# Side-chain substitutions in a nanobody against a sulfurtransferase

The starting design is a 123-residue nanobody whose placement on its target, a sulfurtransferase from Gammaproteobacteria, cannot be predicted with confidence. Every structure here is modelled, and every effect on binding is computed from those structures rather than measured.

Target sequence: MNAVSPGADPAVDADGHLLDPQDWSREAAMQLAEREGLALDDRHWEILMAARDFYARFQRSPATRPLLKYLAQTLGPDKATSIYVMQLFGGGTQARTIARLAGLPKPPNCL

Starting nanobody: QVQLQESGGGLVQAGGSLRLSCTTSGFTDSITIMSWFRQAPGEEREFVGAIWINIGFTDYADSVKGRFTISRDNAKNTFYLQMNSLKTEDTAVYYCAANNGYIFFGSSDYDYWGQGTQVTVSS

Residues are numbered sequentially along each chain, not by an antibody scheme. Each trial makes substitutions in the best design so far and is compared with it.

## Trial 1: Valine in place of Tyr102

Valine in place of Tyr102, in the binder's CDR3 loop, looks like a step backward in predicted binding. A small branched side chain offers less surface than an aromatic ring, which may matter, but neither design is placed reliably enough to tell. The starting design stays.

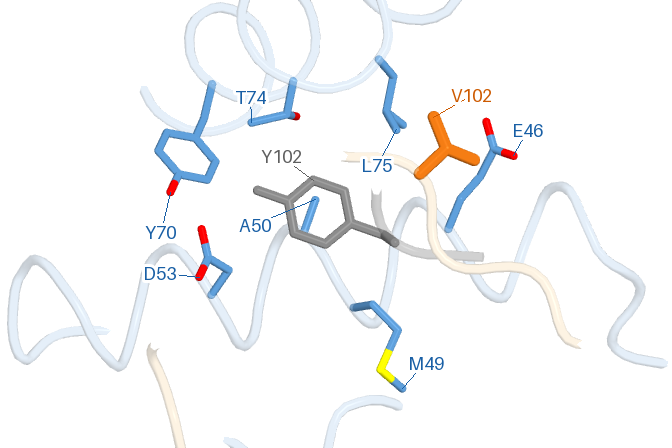
Valine in place of Tyr102, with the old side chain gray, the new one orange, and target residues including Met49, Asp53 and Leu75 blue. These views use one predicted model apiece and draw its polar contacts as dashes; the description keeps to bonds found in a majority of the models.

## Trial 2: Arginine in place of Ile55, asparagine in place of Tyr102

In terms of predicted binding, arginine at 55 in CDR2 with asparagine at 102 is a setback. Both trade largely nonpolar side chains for polar ones, but the pose remains uncertain and their effects cannot be separated. Neither is kept.

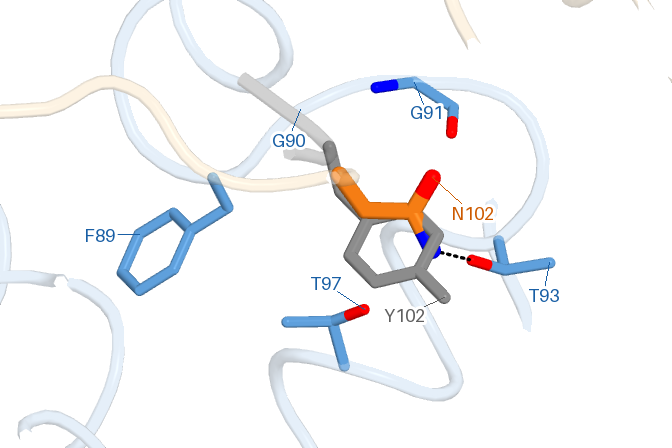
Asparagine in place of Tyr102, with the old binder laid onto the new pose and target Phe89, Thr93 and Thr97 drawn.

## Trial 3: Tryptophan in place of Phe57

Tryptophan at 57, in CDR2, versus the best design so far: equivalent in predicted binding. The larger ring brings no evident benefit and does not settle how the binder sits, so phenylalanine stays.

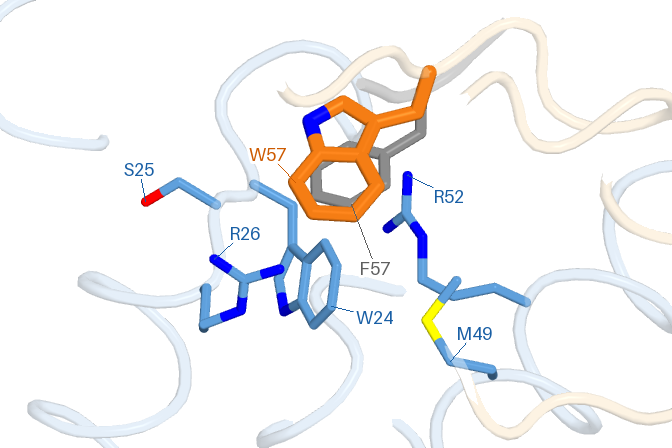
Tryptophan in place of Phe57, with target Trp24, Ser25, Arg26, Met49 and Arg52.

## Trial 4: Glutamate in place of Asn54, asparagine in place of Tyr102, glutamine in place of Ile103

The predicted affinity with these substitutions trails that of the starting design. CDR2 gains a negative charge while CDR3 loses hydrophobic surface. Either could hurt, and there are no dependable contacts to decide between them. All three are dropped.

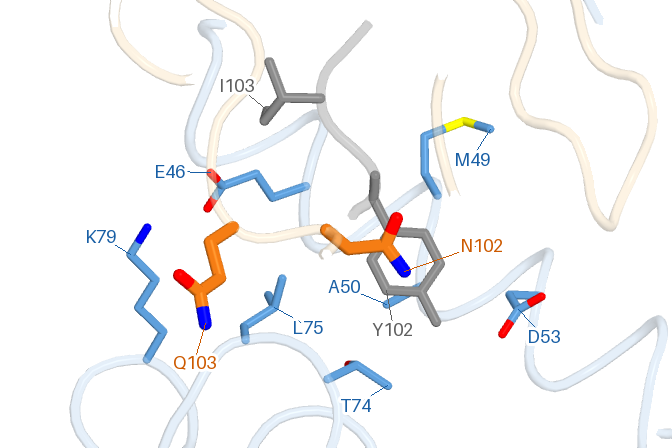
Asparagine and glutamine in place of Tyr102 and Ile103, with target residues including Glu46, Met49 and Leu75.

## Trial 5: Tyrosine in place of Phe57, phenylalanine in place of Tyr102

This pair's predicted consequence for complex formation is a gain. One ring acquires a hydroxyl, the other loses one, and the binder now takes a well-defined position. Its Tyr57 rests against Trp24 and Ser25 in a target loop and hydrogen-bonds to the backbone of target Arg26. Its Phe102 nestles among the target's helical residues Glu46, Met49, Ala50, Asp53, Thr74 and Leu75.

The polar contact plausibly suits tyrosine, and the partly hydrophobic patch suits a ring, but neither substitution can be credited alone. Both are carried forward.

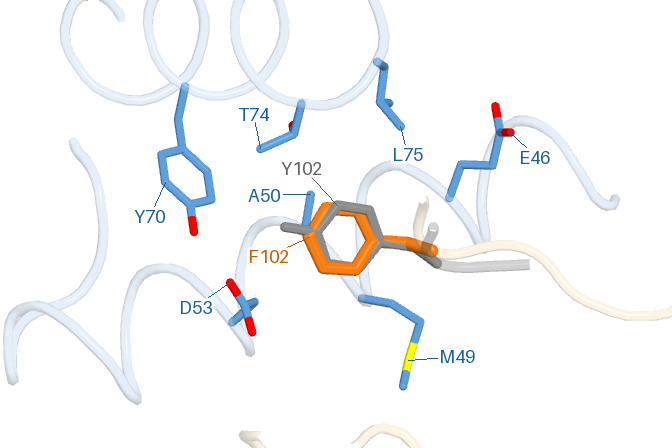
Phenylalanine in place of Tyr102, with target residues including Met49, Ala50, Thr74 and Leu75.

## Trial 6: Arginine in place of Asn54

Arginine at 54, in CDR2, looks like an improvement in predicted binding. The asparagine hydrogen-bonds to target Asp53. Arginine makes a salt bridge with that carboxylate and lies along target Asp53, Ala56 and Arg57. The charge pairing and added packing appear to outweigh any repulsion from the nearby positive charge of Arg57. Arg54 is kept.

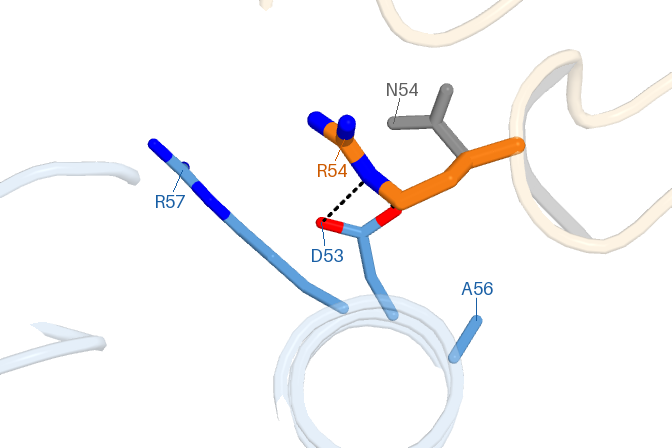
Arginine in place of Asn54, with target Asp53, Ala56 and Arg57.

## Trial 7: Alanine in place of Ile55, phenylalanine in place of Tyr57, valine in place of Phe102

In terms of predicted binding, this set is a large step backward, and the pose becomes uncertain. Alanine trims the side chain that meets target Arg52 and Asp53, phenylalanine removes the hydroxyl likely bonded to the target's Arg26 backbone, and valine replaces the ring on the helical patch. Any of these could contribute, and none is kept.

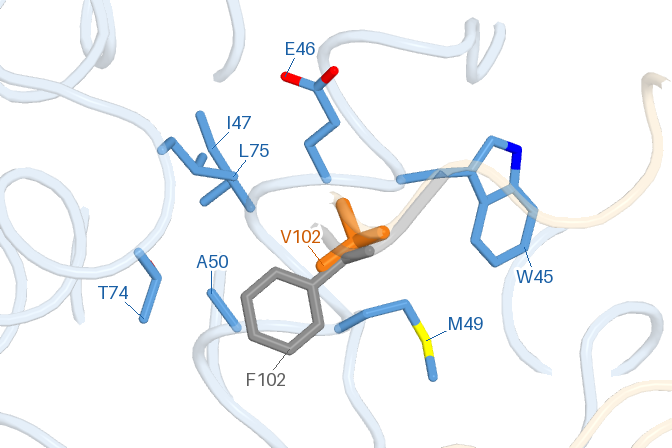
Valine in place of Phe102, with target residues including Glu46, Met49 and Leu75.

## Trial 8: Tyrosine in place of Phe102, glycine in place of Phe104, tyrosine in place of Phe105

This CDR3 variant versus the best design so far: predicted to be far stronger. The local contacts do not explain it. Tyr102 retains only target Leu75 from the patch that Phe102 covers. Phe104 grazes target Arg26 and Phe105 leans on it, whereas neither replacement has a consistent partner.

Elsewhere, the binder's Ile55 and Tyr57 both gain contact with target Met49, and Tyr57 now meets target Trp45. A more flexible CDR3 may let the binder seat differently, though no single substitution is isolated. All three are carried forward.

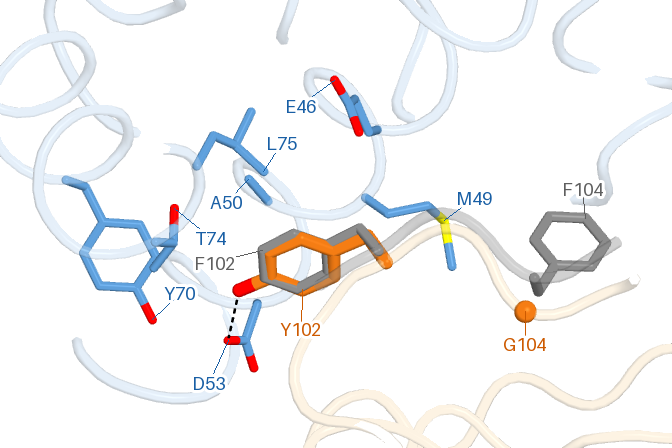
Tyrosine and glycine in place of Phe102 and Phe104, with target residues including Met49, Asp53 and Leu75.

## Trial 9: Aspartate in place of Ile55, methionine in place of Tyr57, phenylalanine in place of Tyr102

The predicted affinity with these substitutions falls far below that of the best design so far, and no reliable pose remains. Ile55 lies against target Met49, Arg52 and Asp53, so aspartate there could both sacrifice packing and repel Asp53. Losing the ring at 57, beside target Trp45 and Met49, or the hydroxyl at 102 may add to the cost. The set is dropped.

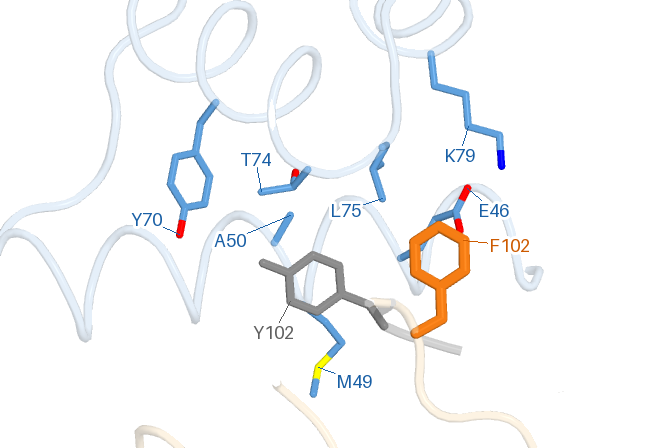
Phenylalanine in place of Tyr102, with the variant laid onto the earlier pose and target Glu46, Met49 and Leu75 drawn.

## Trial 10: Tyrosine in place of Trp52, asparagine in place of Ile55

For complex formation, this CDR2 pair brings a large predicted loss. The binder's Trp52 and Ile55 both touch target Met49, while the variant has no settled placement. A smaller ring and a polar amide probably cover the hydrophobic methionine less well, though the share of each is unknown. Neither is kept.

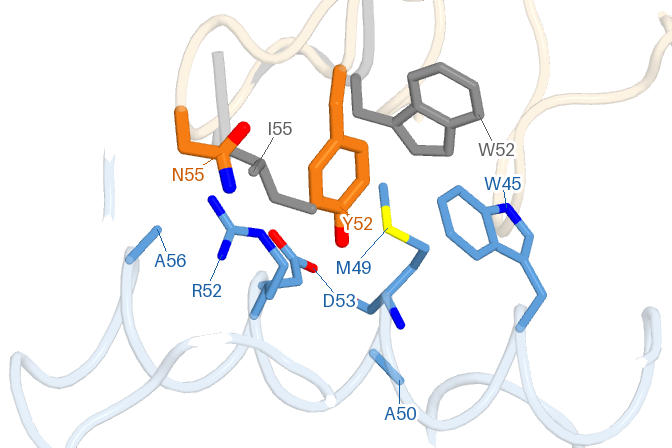
Tyrosine and asparagine in place of Trp52 and Ile55, with the variant laid onto the earlier pose and target Met49, Arg52 and Asp53 drawn.

## Trial 11: Arginine in place of Gly101

Arginine at 101, in CDR3, looks like a major step backward in predicted binding. The glycine has no lasting target contact, yet replacing it leaves the pose in doubt. The loop may need glycine's small size or backbone freedom here, so Gly101 stays.

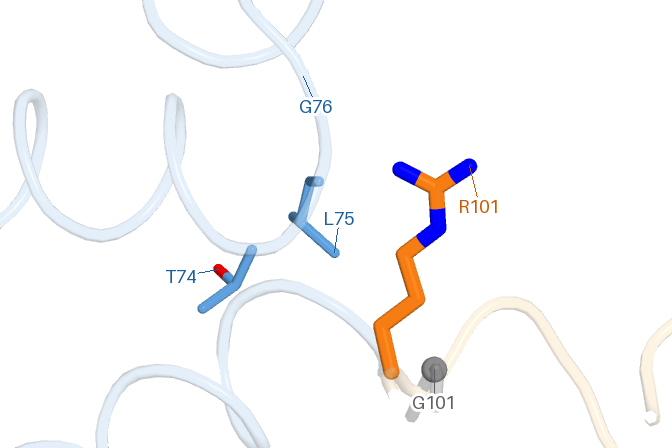
Arginine in place of Gly101, with target Thr74, Leu75 and Gly76.

## Trial 12: Arginine in place of Thr32, phenylalanine in place of Tyr105

In terms of predicted binding, this pair is a severe setback, with no trustworthy pose. Thr32, in CDR1, only brushes target Asp53, and Tyr105 has no regular partner, so lost contacts explain little. Arginine may be too bulky at 32, but it is not tested alone. Both substitutions are dropped.

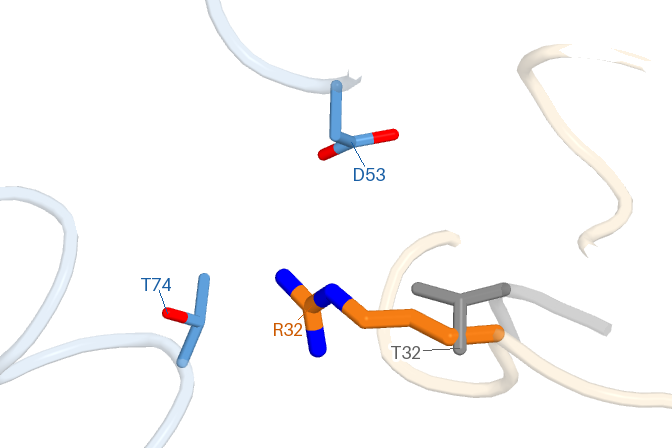
Arginine in place of Thr32, with target Asp53 and Thr74.

## Trial 13: Valine in place of Ile103

Valine at 103, in CDR3, versus the best design so far: predicted to be far weaker. Isoleucine has no persistent target contact in this design, and valine merely skims target Thr74. The contacts do not account for so large an effect from one carbon atom. Ile103 stays.

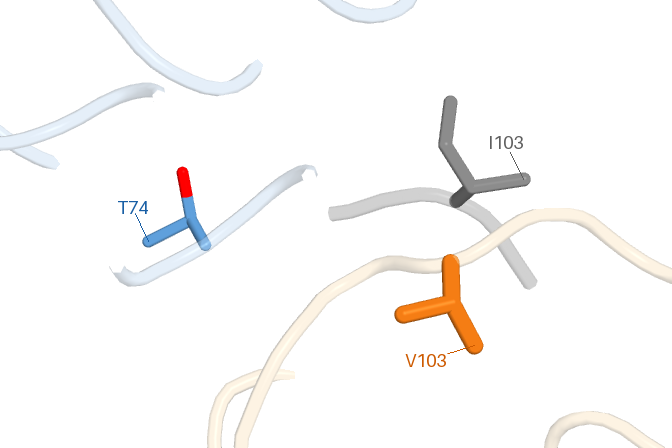
Valine in place of Ile103, with the old binder laid onto the new pose and target Thr74 drawn.

## Trial 14: Asparagine in place of Tyr102

The predicted affinity conferred by asparagine at 102 trails that of the best design so far. Tyrosine rests on target Leu75, whereas asparagine only grazes target Gln73 and Thr74. The binder's Ile103 takes up the Leu75 contact, and its Ile55 loses touch with target Asp53. Together with trial 1, this suggests that the position prefers an aromatic ring. Tyr102 stays.

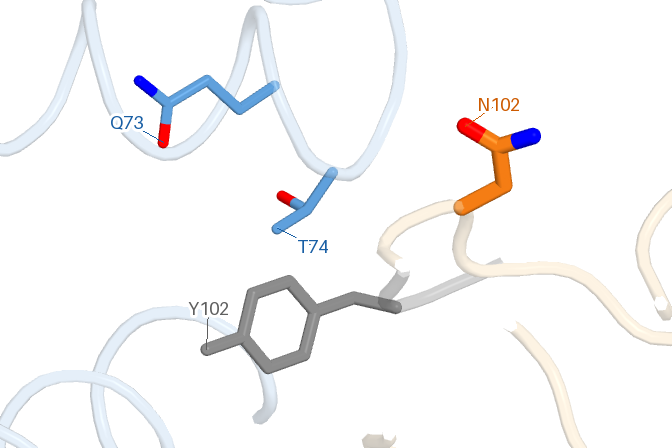
Asparagine in place of Tyr102, with the old binder laid onto the new pose and target Gln73 and Thr74 drawn.

## Trial 15: Lysine in place of Arg54

The predicted consequence of lysine at 54 is a large loss of binding. Arginine pairs with target Asp53 and lies against Ala56 and Arg57, but the lysine variant cannot be placed reliably. Both are positive, so charge alone seems insufficient. Arginine's flat guanidinium group, able to donate several hydrogen bonds, may fit this site better. Arg54 stays.

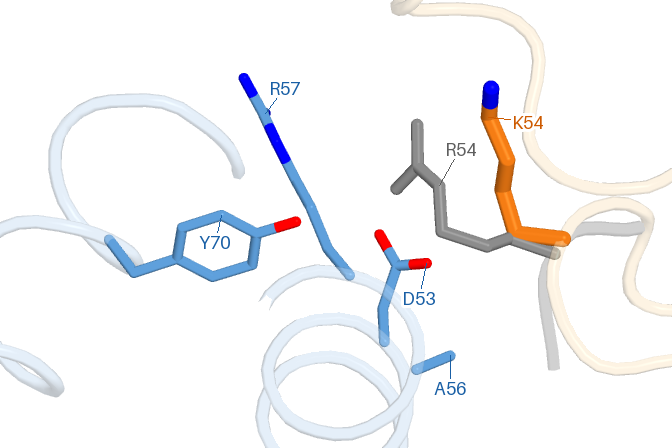
Lysine in place of Arg54, with the variant laid onto the earlier pose and target Asp53, Ala56, Arg57 and Tyr70 drawn.

## Trial 16: Arginine in place of Gly106

Arginine at 106, in CDR3, looks like an improvement in predicted binding. Where glycine has no stable partner, arginine reaches target Asp42 and forms a salt bridge. The binder's Tyr105 also comes to rest on target Arg26, while its Tyr57 leaves target Met49. The new charge pair probably helps by anchoring another part of the loop. Arg106 is carried forward.

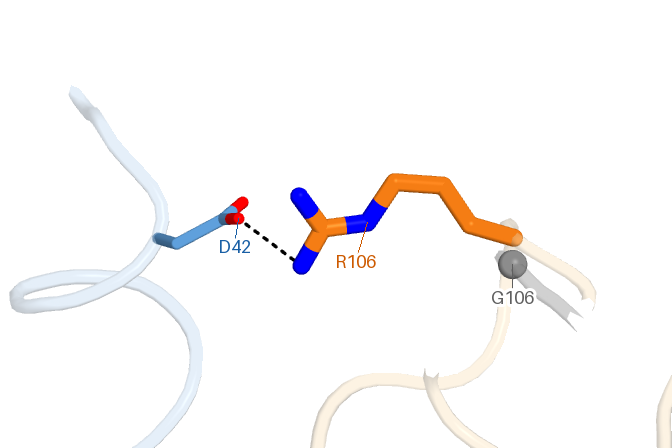
Arginine in place of Gly106, with target Asp42.

## Trial 17: Phenylalanine in place of Tyr102, serine in place of Ile103, asparagine in place of Gly104

In terms of predicted binding, this set is a large step backward, and its pose is unresolved. In the best design so far, Tyr102 spans the target's helical patch and hydrogen-bonds to Asp53, while Ile103 lies against target Asp42, Trp45 and Glu46. Phenylalanine lacks the hydroxyl, serine offers little hydrophobic surface, and asparagine may restrict the loop. These effects cannot be separated, and the set is dropped.

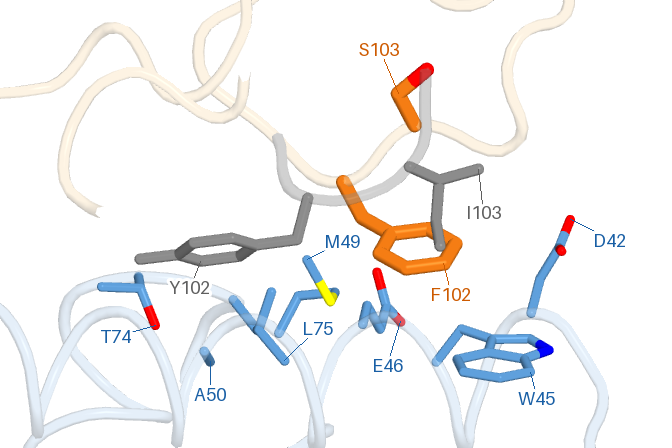
Phenylalanine and serine in place of Tyr102 and Ile103, with the variant laid onto the earlier pose and target Asp42, Trp45, Glu46 and Met49 drawn.

## The final design

The best design overall comes from trial 16. It has a confidently modelled interface and is predicted to bind far better than the start, from which it differs by Arg54, Tyr57, Gly104, Tyr105 and Arg106.

Final nanobody: QVQLQESGGGLVQAGGSLRLSCTTSGFTDSITIMSWFRQAPGEEREFVGAIWIRIGYTDYADSVKGRFTISRDNAKNTFYLQMNSLKTEDTAVYYCAANNGYIGYRSSDYDYWGQGTQVTVSS

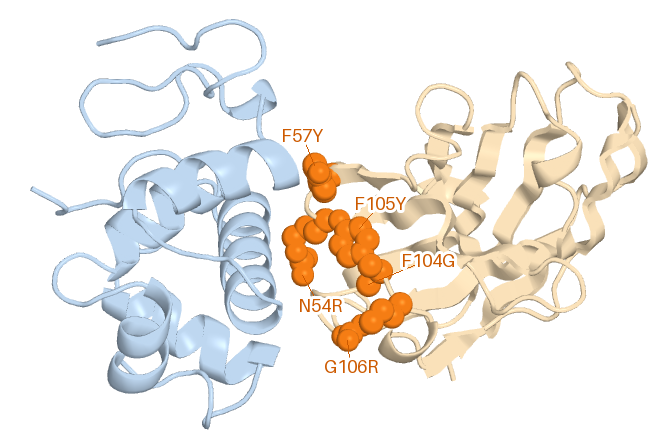
The whole final complex, with the target pale blue, the binder pale orange, and side chains that differ from the start as orange spheres.

## What this target wants from a binder

The predictions favor hydrophobic cover around target Met49, supplied by the binder's Trp52, Ile55 and an aromatic ring at 102 that also reaches target Thr74 and Leu75. Tyrosine at 102 can add a hydrogen bond to target Asp53, though it is never compared with phenylalanine in isolation. Isoleucine at 103 extends the packing to target Trp45.

Around this center, they favor arginines facing acidic residues: Arg54 with target Asp53 and Arg106 with target Asp42, each supported by a single substitution. The binder's framework Lys65, never varied, pairs with target Glu27. Tyrosines at 57 and 105 cover the target's stretch from Trp24 to Arg26, although they, like Gly104, arrive only in combinations.

The predictions disfavor valine or asparagine at 102, lysine at 54, valine at 103 and arginine at 101. Every combination that makes position 55 small, polar or charged also fares worse, so a sizeable hydrophobic side chain is the safer choice there.